# Reading a nanobody interface with a Caldivirga DUF2203 protein

The target is a DUF2203 domain-containing protein from Caldivirga. Its binding site spans helices, strands and loops, mixing hydrophobic side chains with polar and positively charged ones.

Target sequence: MGRRRRRRTFTVDEANTVINEIRPILGGLMEAYRSGNLATIHEQSMWLIKLSRRLGFMINTRLGIVHFPTLYRGSYRVVLCYRYGEPRVMYWHWIDSHIRMRIRDVKLFGPSGGIKNEEAS

Starting nanobody: EVQLVESGGGVVQPGGSLRLSCAASGSTFSTIDLYWYRQAAGIERELIATIFIGRPPRYVDSVKGRFTISRDNSENTMYLQMNSLRAEDTGLYYCAAVEYLPDGQEIYWGQGTLVTVSS

Modelled complex:
Amino acid sequence: MGRRRRRRTFTVDEANTVINEIRPILGGLMEAYRSGNLATIHEQSMWLIKLSRRLGFMINTRLGIVHFPTLYRGSYRVVLCYRYGEPRVMYWHWIDSHIRMRIRDVKLFGPSGGIKNEEAS
Amino acid sequence: EVQLVESGGGVVQPGGSLRLSCAASGSTFSTIDLYWYRQAAGIERELIATIFIGRPPRYVDSVKGRFTISRDNSENTMYLQMNSLRAEDTGLYYCAAVEYLPDGQEIYWGQGTLVTVSS
């Protein structure tokens, strides 16, 4: 098995569960950047980076941006997007795009990409 | 990807000065955030100074007023000027760089340069 990591995808609910857990740490980190508290920057950024690798999400610790890989309409090139200060995961975008789109139907994101099919690929 | 090479470490008496250099290659220097860490024997690695893109330098209290971080984009080199050195500044000094990518961030470490402050 040596393990090819299985492709990790997140539903909107799973992404929000992670955000709810990390939001206090992310808030402390954003304050630490503002105040220049280097010990807190180091500790909390390393903790978030390690968590992101373990859970399979992506993070920019300097800007407080969190991306969750997901499946949407057959494509894995989509992320759910959270920026610190937002109340929850409300946006998605193509991984190579700067344009964020509002999530209108949470059921369109996740393991099936919004496709109900017994032979799901 | 970024490669980092520190230099400038050595032996110095208390009250003395050293200038550390961190030469970077393999990336656009002006697009990376830069860090100095140090590690004394038996102690966890400590972030002591930062020079982030678009932000002023920051320092831990124990080195403020004594250490100055700077960068020279034309030479792709970051510096740490260390003045008024104390025995507790003894340790291995590392530079680190963070590159921000659309799909996450990468951190790169140098191998370190040894600073010994002894009477």

All structures and effects on binding here come from computation, not experiment. Each variant is compared with the incumbent, the best design so far. Numbering is sequential along each chain, not by antibody convention, and residues are the binder's unless marked as the target's.

## D33P, Y100I and G104L

Asp33 in CDR1 forms a salt bridge with target Arg62. In CDR3, Tyr100 rests against target Asn60 and Arg62, while Gly104 grazes target Met58 and Ile59. What happens when all three change?

Prediction: The variant ranks far lower, with no reliable binding geometry. Losing the charge pair may contribute, but the three effects cannot be separated.

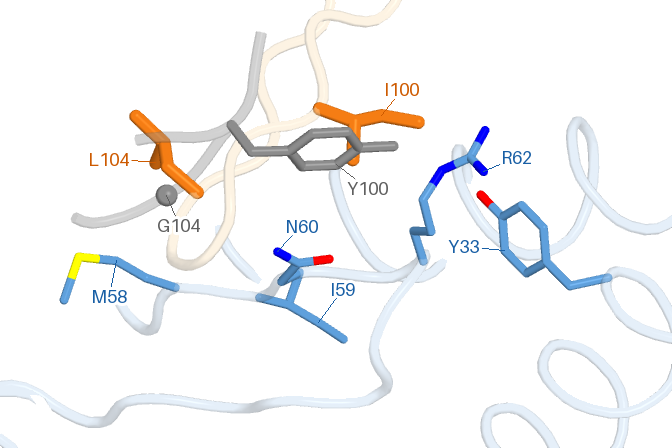
Y100I and G104L, with old side chains gray, new ones orange, and target Tyr33, Met58, Ile59, Asn60 and Arg62 blue. Dashes in these pictures mark polar contacts in a single prediction; only those that persist from model to model count as bonds in the text.

## F52M, R55M and Q105E

In CDR2, Phe52 contacts target Tyr33 and Arg62, and Arg55 sits near that arginine's like charge. Gln105 in CDR3 touches target Ile49 and Thr61, hydrogen-bonding to the threonine's backbone and side chain. How do two methionines and a glutamate compare?

Prediction: Computed binding goes down. Met52 and Glu105 keep their predecessors' contacts and Met55 meets target Arg62, but Arg58 loses a hydrogen bond to the backbone of target Ser35. These small shifts leave the cause unclear.

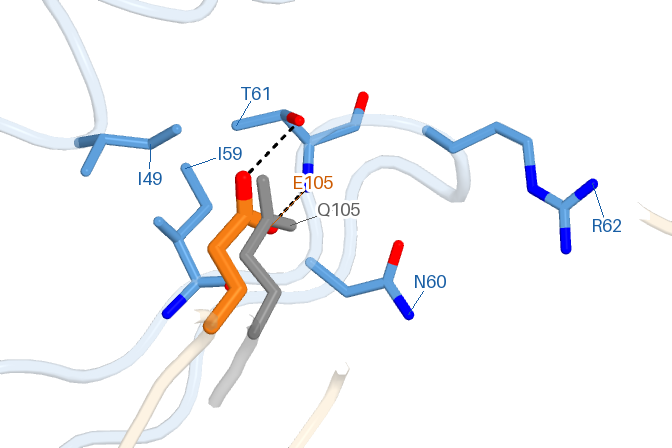
Q105E beside target Ile49, Asn60 and Thr61.

## F52Q

Suppose only Phe52 changes. Can glutamine stand in for its ring against target Tyr33 and Arg62?

Prediction: The predicted effect is strongly negative, and the binder's placement becomes uncertain. A flexible, polar amide probably substitutes poorly for a flat hydrophobic face.

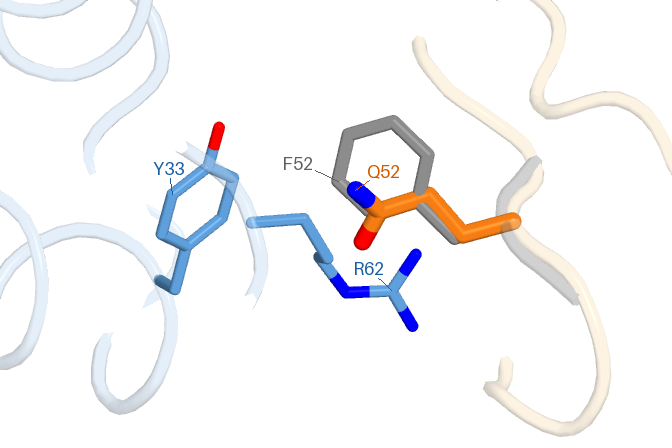
F52Q overlaid on the incumbent's pose, with target Tyr33 and Arg62.

## F52E and Q105N

An acid replaces the ring beside target Tyr33 and Arg62, and the amide bonded to target Thr61 shortens. Which way does the ranking move?

Prediction: This pair ranks far lower and yields no trustworthy complex. Any attraction to the arginine apparently cannot offset the missing ring, the shorter reach, or both.

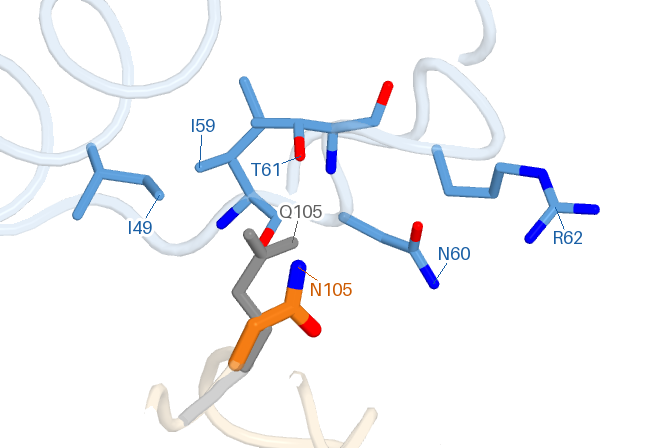
Q105N overlaid on the incumbent's pose, with target Ile49 and Thr61.

## F52V, R55T and Y100D

Phe52, Arg55 and Tyr100 all neighbor target Arg62. What if smaller side chains, one acidic, surround it instead?

Prediction: The variant underperforms badly in silico, without a dependable docking arrangement. Removing both aromatic rings may cost more than complementary charge returns.

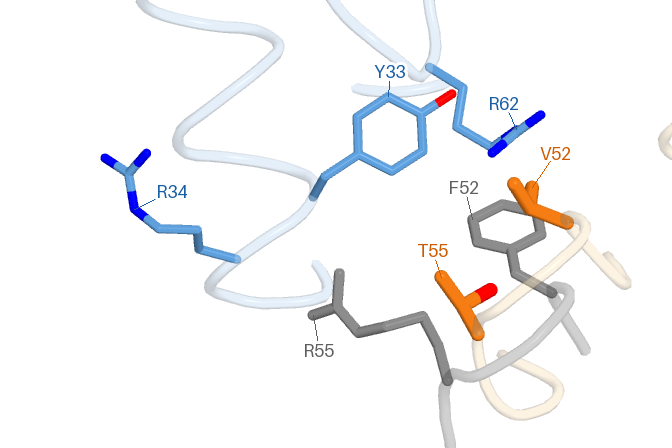
F52V and R55T near target Tyr33, Arg34 and Arg62.

## Q105S

Gln105 lies against target Ile49 and hydrogen-bonds to target Thr61. Does serine, also a hydrogen-bonding residue, serve the same purpose?

Prediction: Computed binding goes down sharply, and no convincing bound structure emerges. Serine is probably too short to reach the same partners.

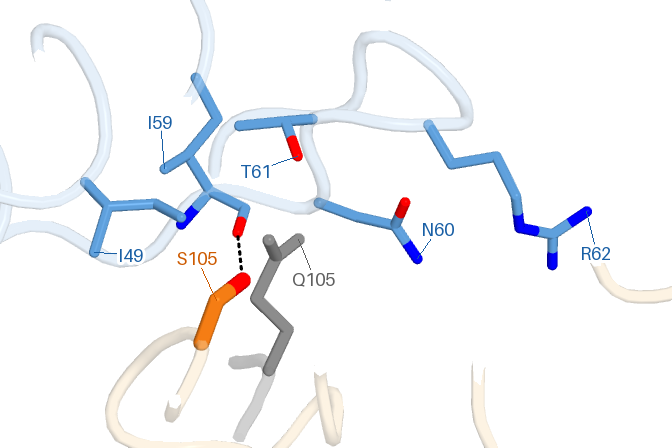
Q105S with target Ile49, Ile59 and Thr61.

## I53V

Ile53 in CDR2 uses its backbone to hydrogen-bond to target Arg62. Does trimming one carbon matter?

Prediction: The ranking is essentially unchanged, so the starting design remains the incumbent. Valine keeps the bond, plausibly because it needs only main-chain atoms, although Arg58 loses its link to target Ser35.

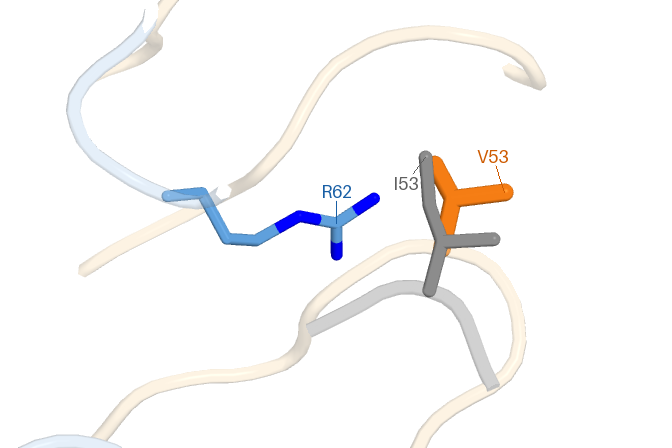
I53V next to target Arg62.

## I107R

Ile107 in CDR3 only brushes target Met46. What does a longer, charged side chain do here?

Prediction: The replacement is expected to enhance affinity greatly, and this variant becomes the incumbent. Arg107 now lies against target Met46, perhaps because its long hydrocarbon stem reaches farther. Elsewhere, Asp103 gains contact with target Ile95, while Phe52 loses its packing with target Arg62 and Gln105 with target Ile49.

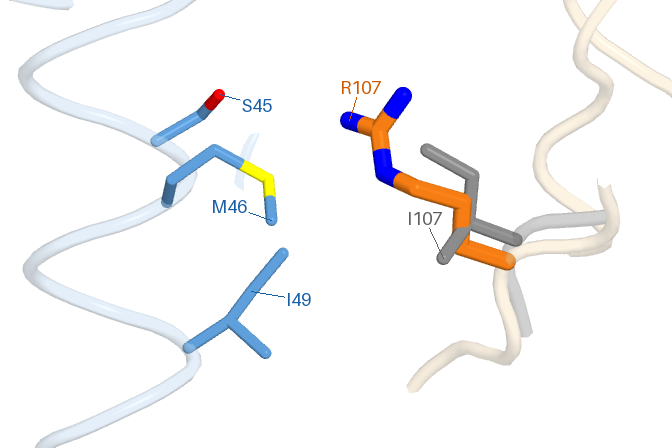
I107R alongside target Ser45, Met46 and Ile49.

## I53V, R58M and D103T

Ile53 bonds to target Arg62. Arg58 in CDR2 hydrogen-bonds to the backbone of target Arg34 and touches target Gly36, while Asp103 in CDR3 meets target Ile95. How does replacing all three turn out?

Prediction: The variant ranks higher, and all three replacements carry forward. Thr103 nestles among target Met58, His67, Val79 and Ile95, its backbone hydrogen-bonding to the histidine. Binder Met58 contacts target Leu38, Val53 only skims target Arg62, and Gln105 adds target Ile59. Removing a charge beside a largely hydrophobic patch plausibly helps, though D103T is not tested alone.

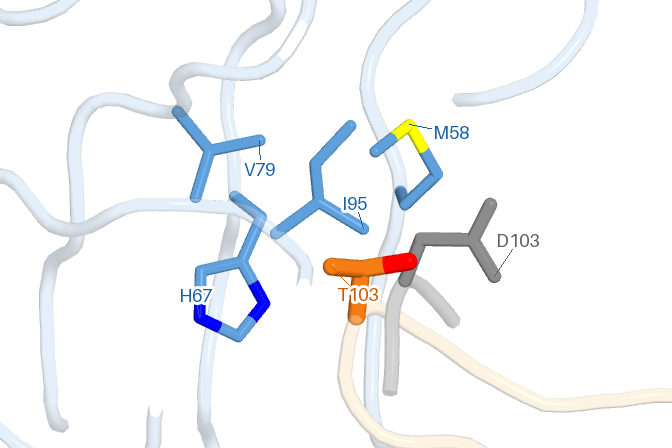
D103T among target Met58, His67, Val79 and Ile95.

## T50E and R55G

Thr50 in CDR2 sits against target Leu38, and Arg55 near target Arg62. What follows from adding an acid and deleting a basic side chain?

Prediction: Computed binding goes down steeply, leaving the bound orientation unresolved. Charge against leucine could be responsible, as could a loop loosened by glycine.

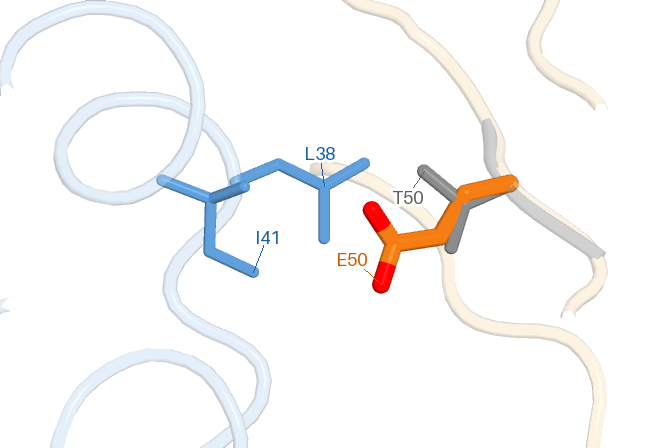
T50E overlaid on the incumbent's pose, with target Leu38 and Ile41.

## M58R and T103L

Binder Met58 touches target Leu38, and Thr103 occupies the patch around target Val79. What comes of restoring arginine and introducing leucine?

Prediction: The pair outperforms the incumbent in silico and takes its place. Arg58 recovers its contacts with target Arg34 and Gly36, and Leu103 keeps all of threonine's partners and its backbone bond. Leucine may fill the hydrophobic patch better, but either replacement could supply the gain.

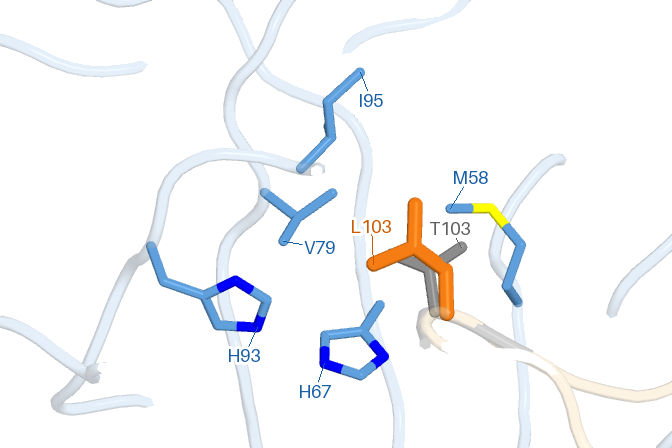
T103L with target Met58, His67, Val79, His93 and Ile95.

## Y59L

Tyr59 in CDR2 makes only glancing contact with target Leu38. Does an aliphatic side chain change anything?

Prediction: The predicted effect is neutral, and the incumbent stays. Leu59 is equally peripheral, which probably explains the indifference, and renewed packing between Phe52 and target Arg62 brings no evident benefit.

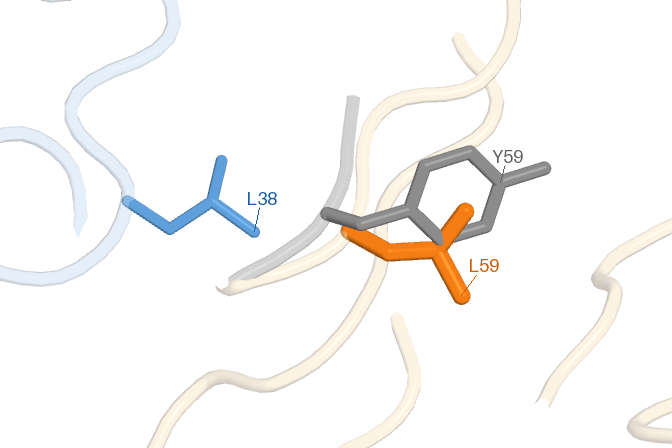
Y59L near target Leu38.

## R55F

Arg55 still holds a positive charge near target Arg62. What if a neutral ring takes over?

Prediction: Computed binding holds about level, and the replacement is not kept. Phe55 scarcely reaches target Tyr33 and Arg62, while Arg58 gains a hydrogen bond to that tyrosine's backbone. The like charges apparently cost little.

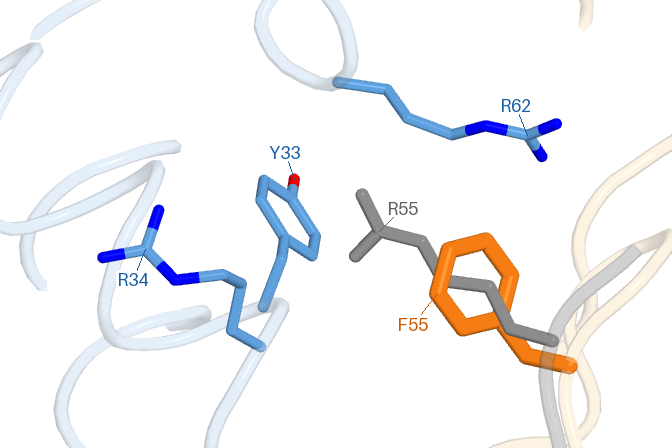
R55F beside target Tyr33, Arg34 and Arg62.

## Y59H

Return to Tyr59, at the fringe of target Leu38. How does a smaller, more polar ring fare?

Prediction: It ranks about the same, so tyrosine stays. His59 also hardly meets the leucine, suggesting that this side chain contributes little.

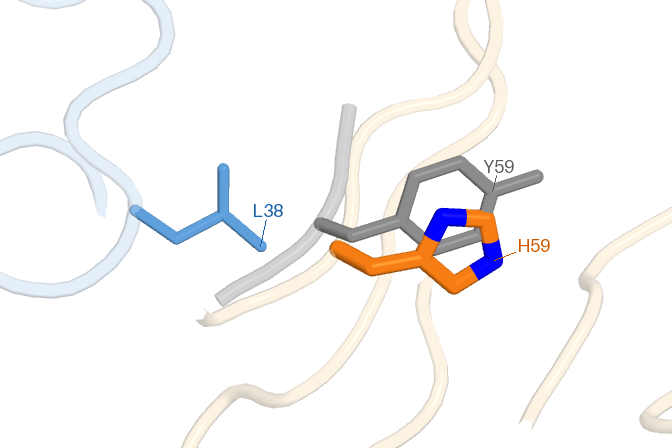
Y59H beside target Leu38.

## Q105H

In the incumbent, Gln105 contacts target Ile49 and hydrogen-bonds to target Thr61. Can histidine's ring nitrogens play the amide's part?

Prediction: The replacement is expected to reduce affinity greatly. Yet His105 retains those contacts, adds target Asn60 and bonds to the backbone of target Ile59. Val53, however, loses the backbone bond to target Arg62 that it has in the incumbent. The rigid ring may gain local contacts at the expense of the wider fit.

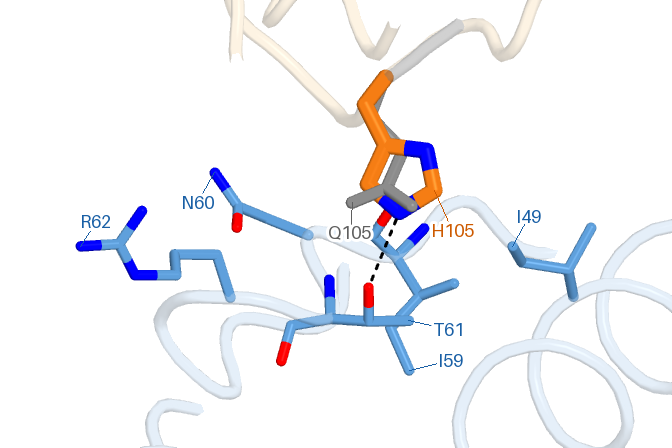
Q105H with target Ile49, Ile59, Asn60, Thr61 and Arg62.

## F52Y, Y59D and P102H

Phe52 leans on target Tyr33, Tyr59 grazes target Leu38, and Pro102 in CDR3 just reaches target His67. What do three more polar residues bring?

Prediction: The combination underperforms by a wide margin in silico. Tyr52 contacts target Tyr33, Ile41 and Arg62, and Asp59 stays peripheral. His102 hydrogen-bonds to target His98 and the backbones of target Ile95 and Ser97. Meanwhile, Val53 and Arg58 lose their bonds to target Arg62 and Arg34, respectively. Those losses may outweigh the additions, but no single replacement can be blamed.

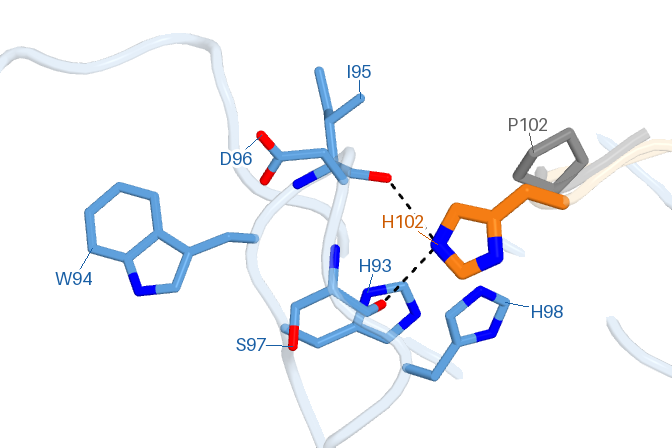
P102H near target Ile95, Ser97 and His98.

## R55M

Consider Arg55 again, close to target Arg62. What does methionine do there on its own?

Prediction: Expected affinity is about unchanged, and the incumbent stands. Met55 settles against target Arg62, and Arg58 adds a bond to the backbone of target Tyr33. The earlier decline with F52M and Q105E may therefore stem from one or both of those replacements, although the background differs.

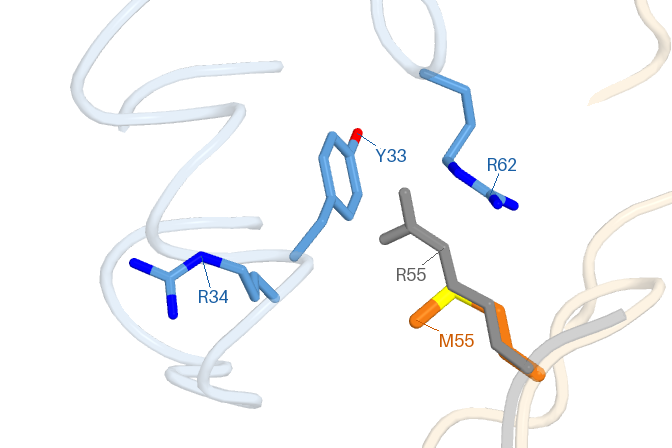
R55M with target Tyr33, Arg34 and Arg62.

## What does this target want from a binder?

The best design carries I53V, D103L and I107R. It ranks far higher than the start, and its interface is predicted with confidence.

Final sequence: EVQLVESGGGVVQPGGSLRLSCAASGSTFSTIDLYWYRQAAGIERELIATIFVGRPPRYVDSVKGRFTISRDNSENTMYLQMNSLRAEDTGLYYCAAVEYLPLGQERYWGQGTLVTVSS

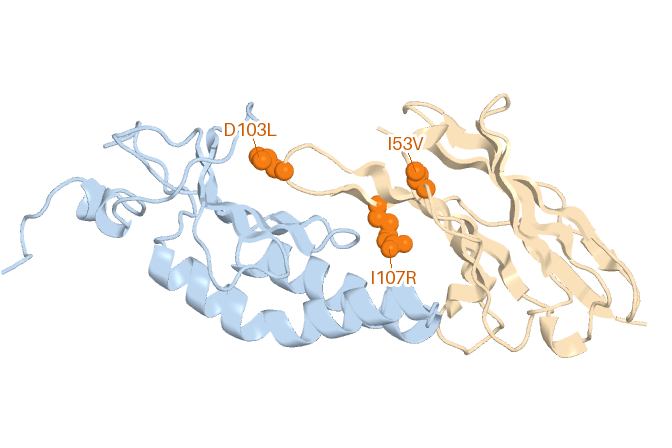
The whole final complex, target pale blue and binder pale orange, with side chains that differ from the start as orange spheres.

The predictions favor arginine at binder position 107, reaching target Met46, the only gain traced to a single replacement. They also favor an uncharged residue at 103 against target Met58, His67, Val79 and Ile95, with leucine ranking best in combination with Arg58, which bonds to the target's backbone.

Phenylalanine is preferred at 52, against target Tyr33, and glutamine at 105, with the reach and flexibility to bond to target Thr61. Asp33 and Tyr100 around target Arg62, and Thr50 on target Leu38, appear worth keeping, though they change only in combinations. Framework residues Tyr37, Leu47 and Val60 cover target Leu38 and His42 but remain untested.

Positions 53, 55 and 59 tolerate the single replacements tried. The predictions argue against glutamine at 52, serine or histidine at 105 and, more tentatively, an acid at 50 or new contacts that come at the cost of established backbone hydrogen bonds.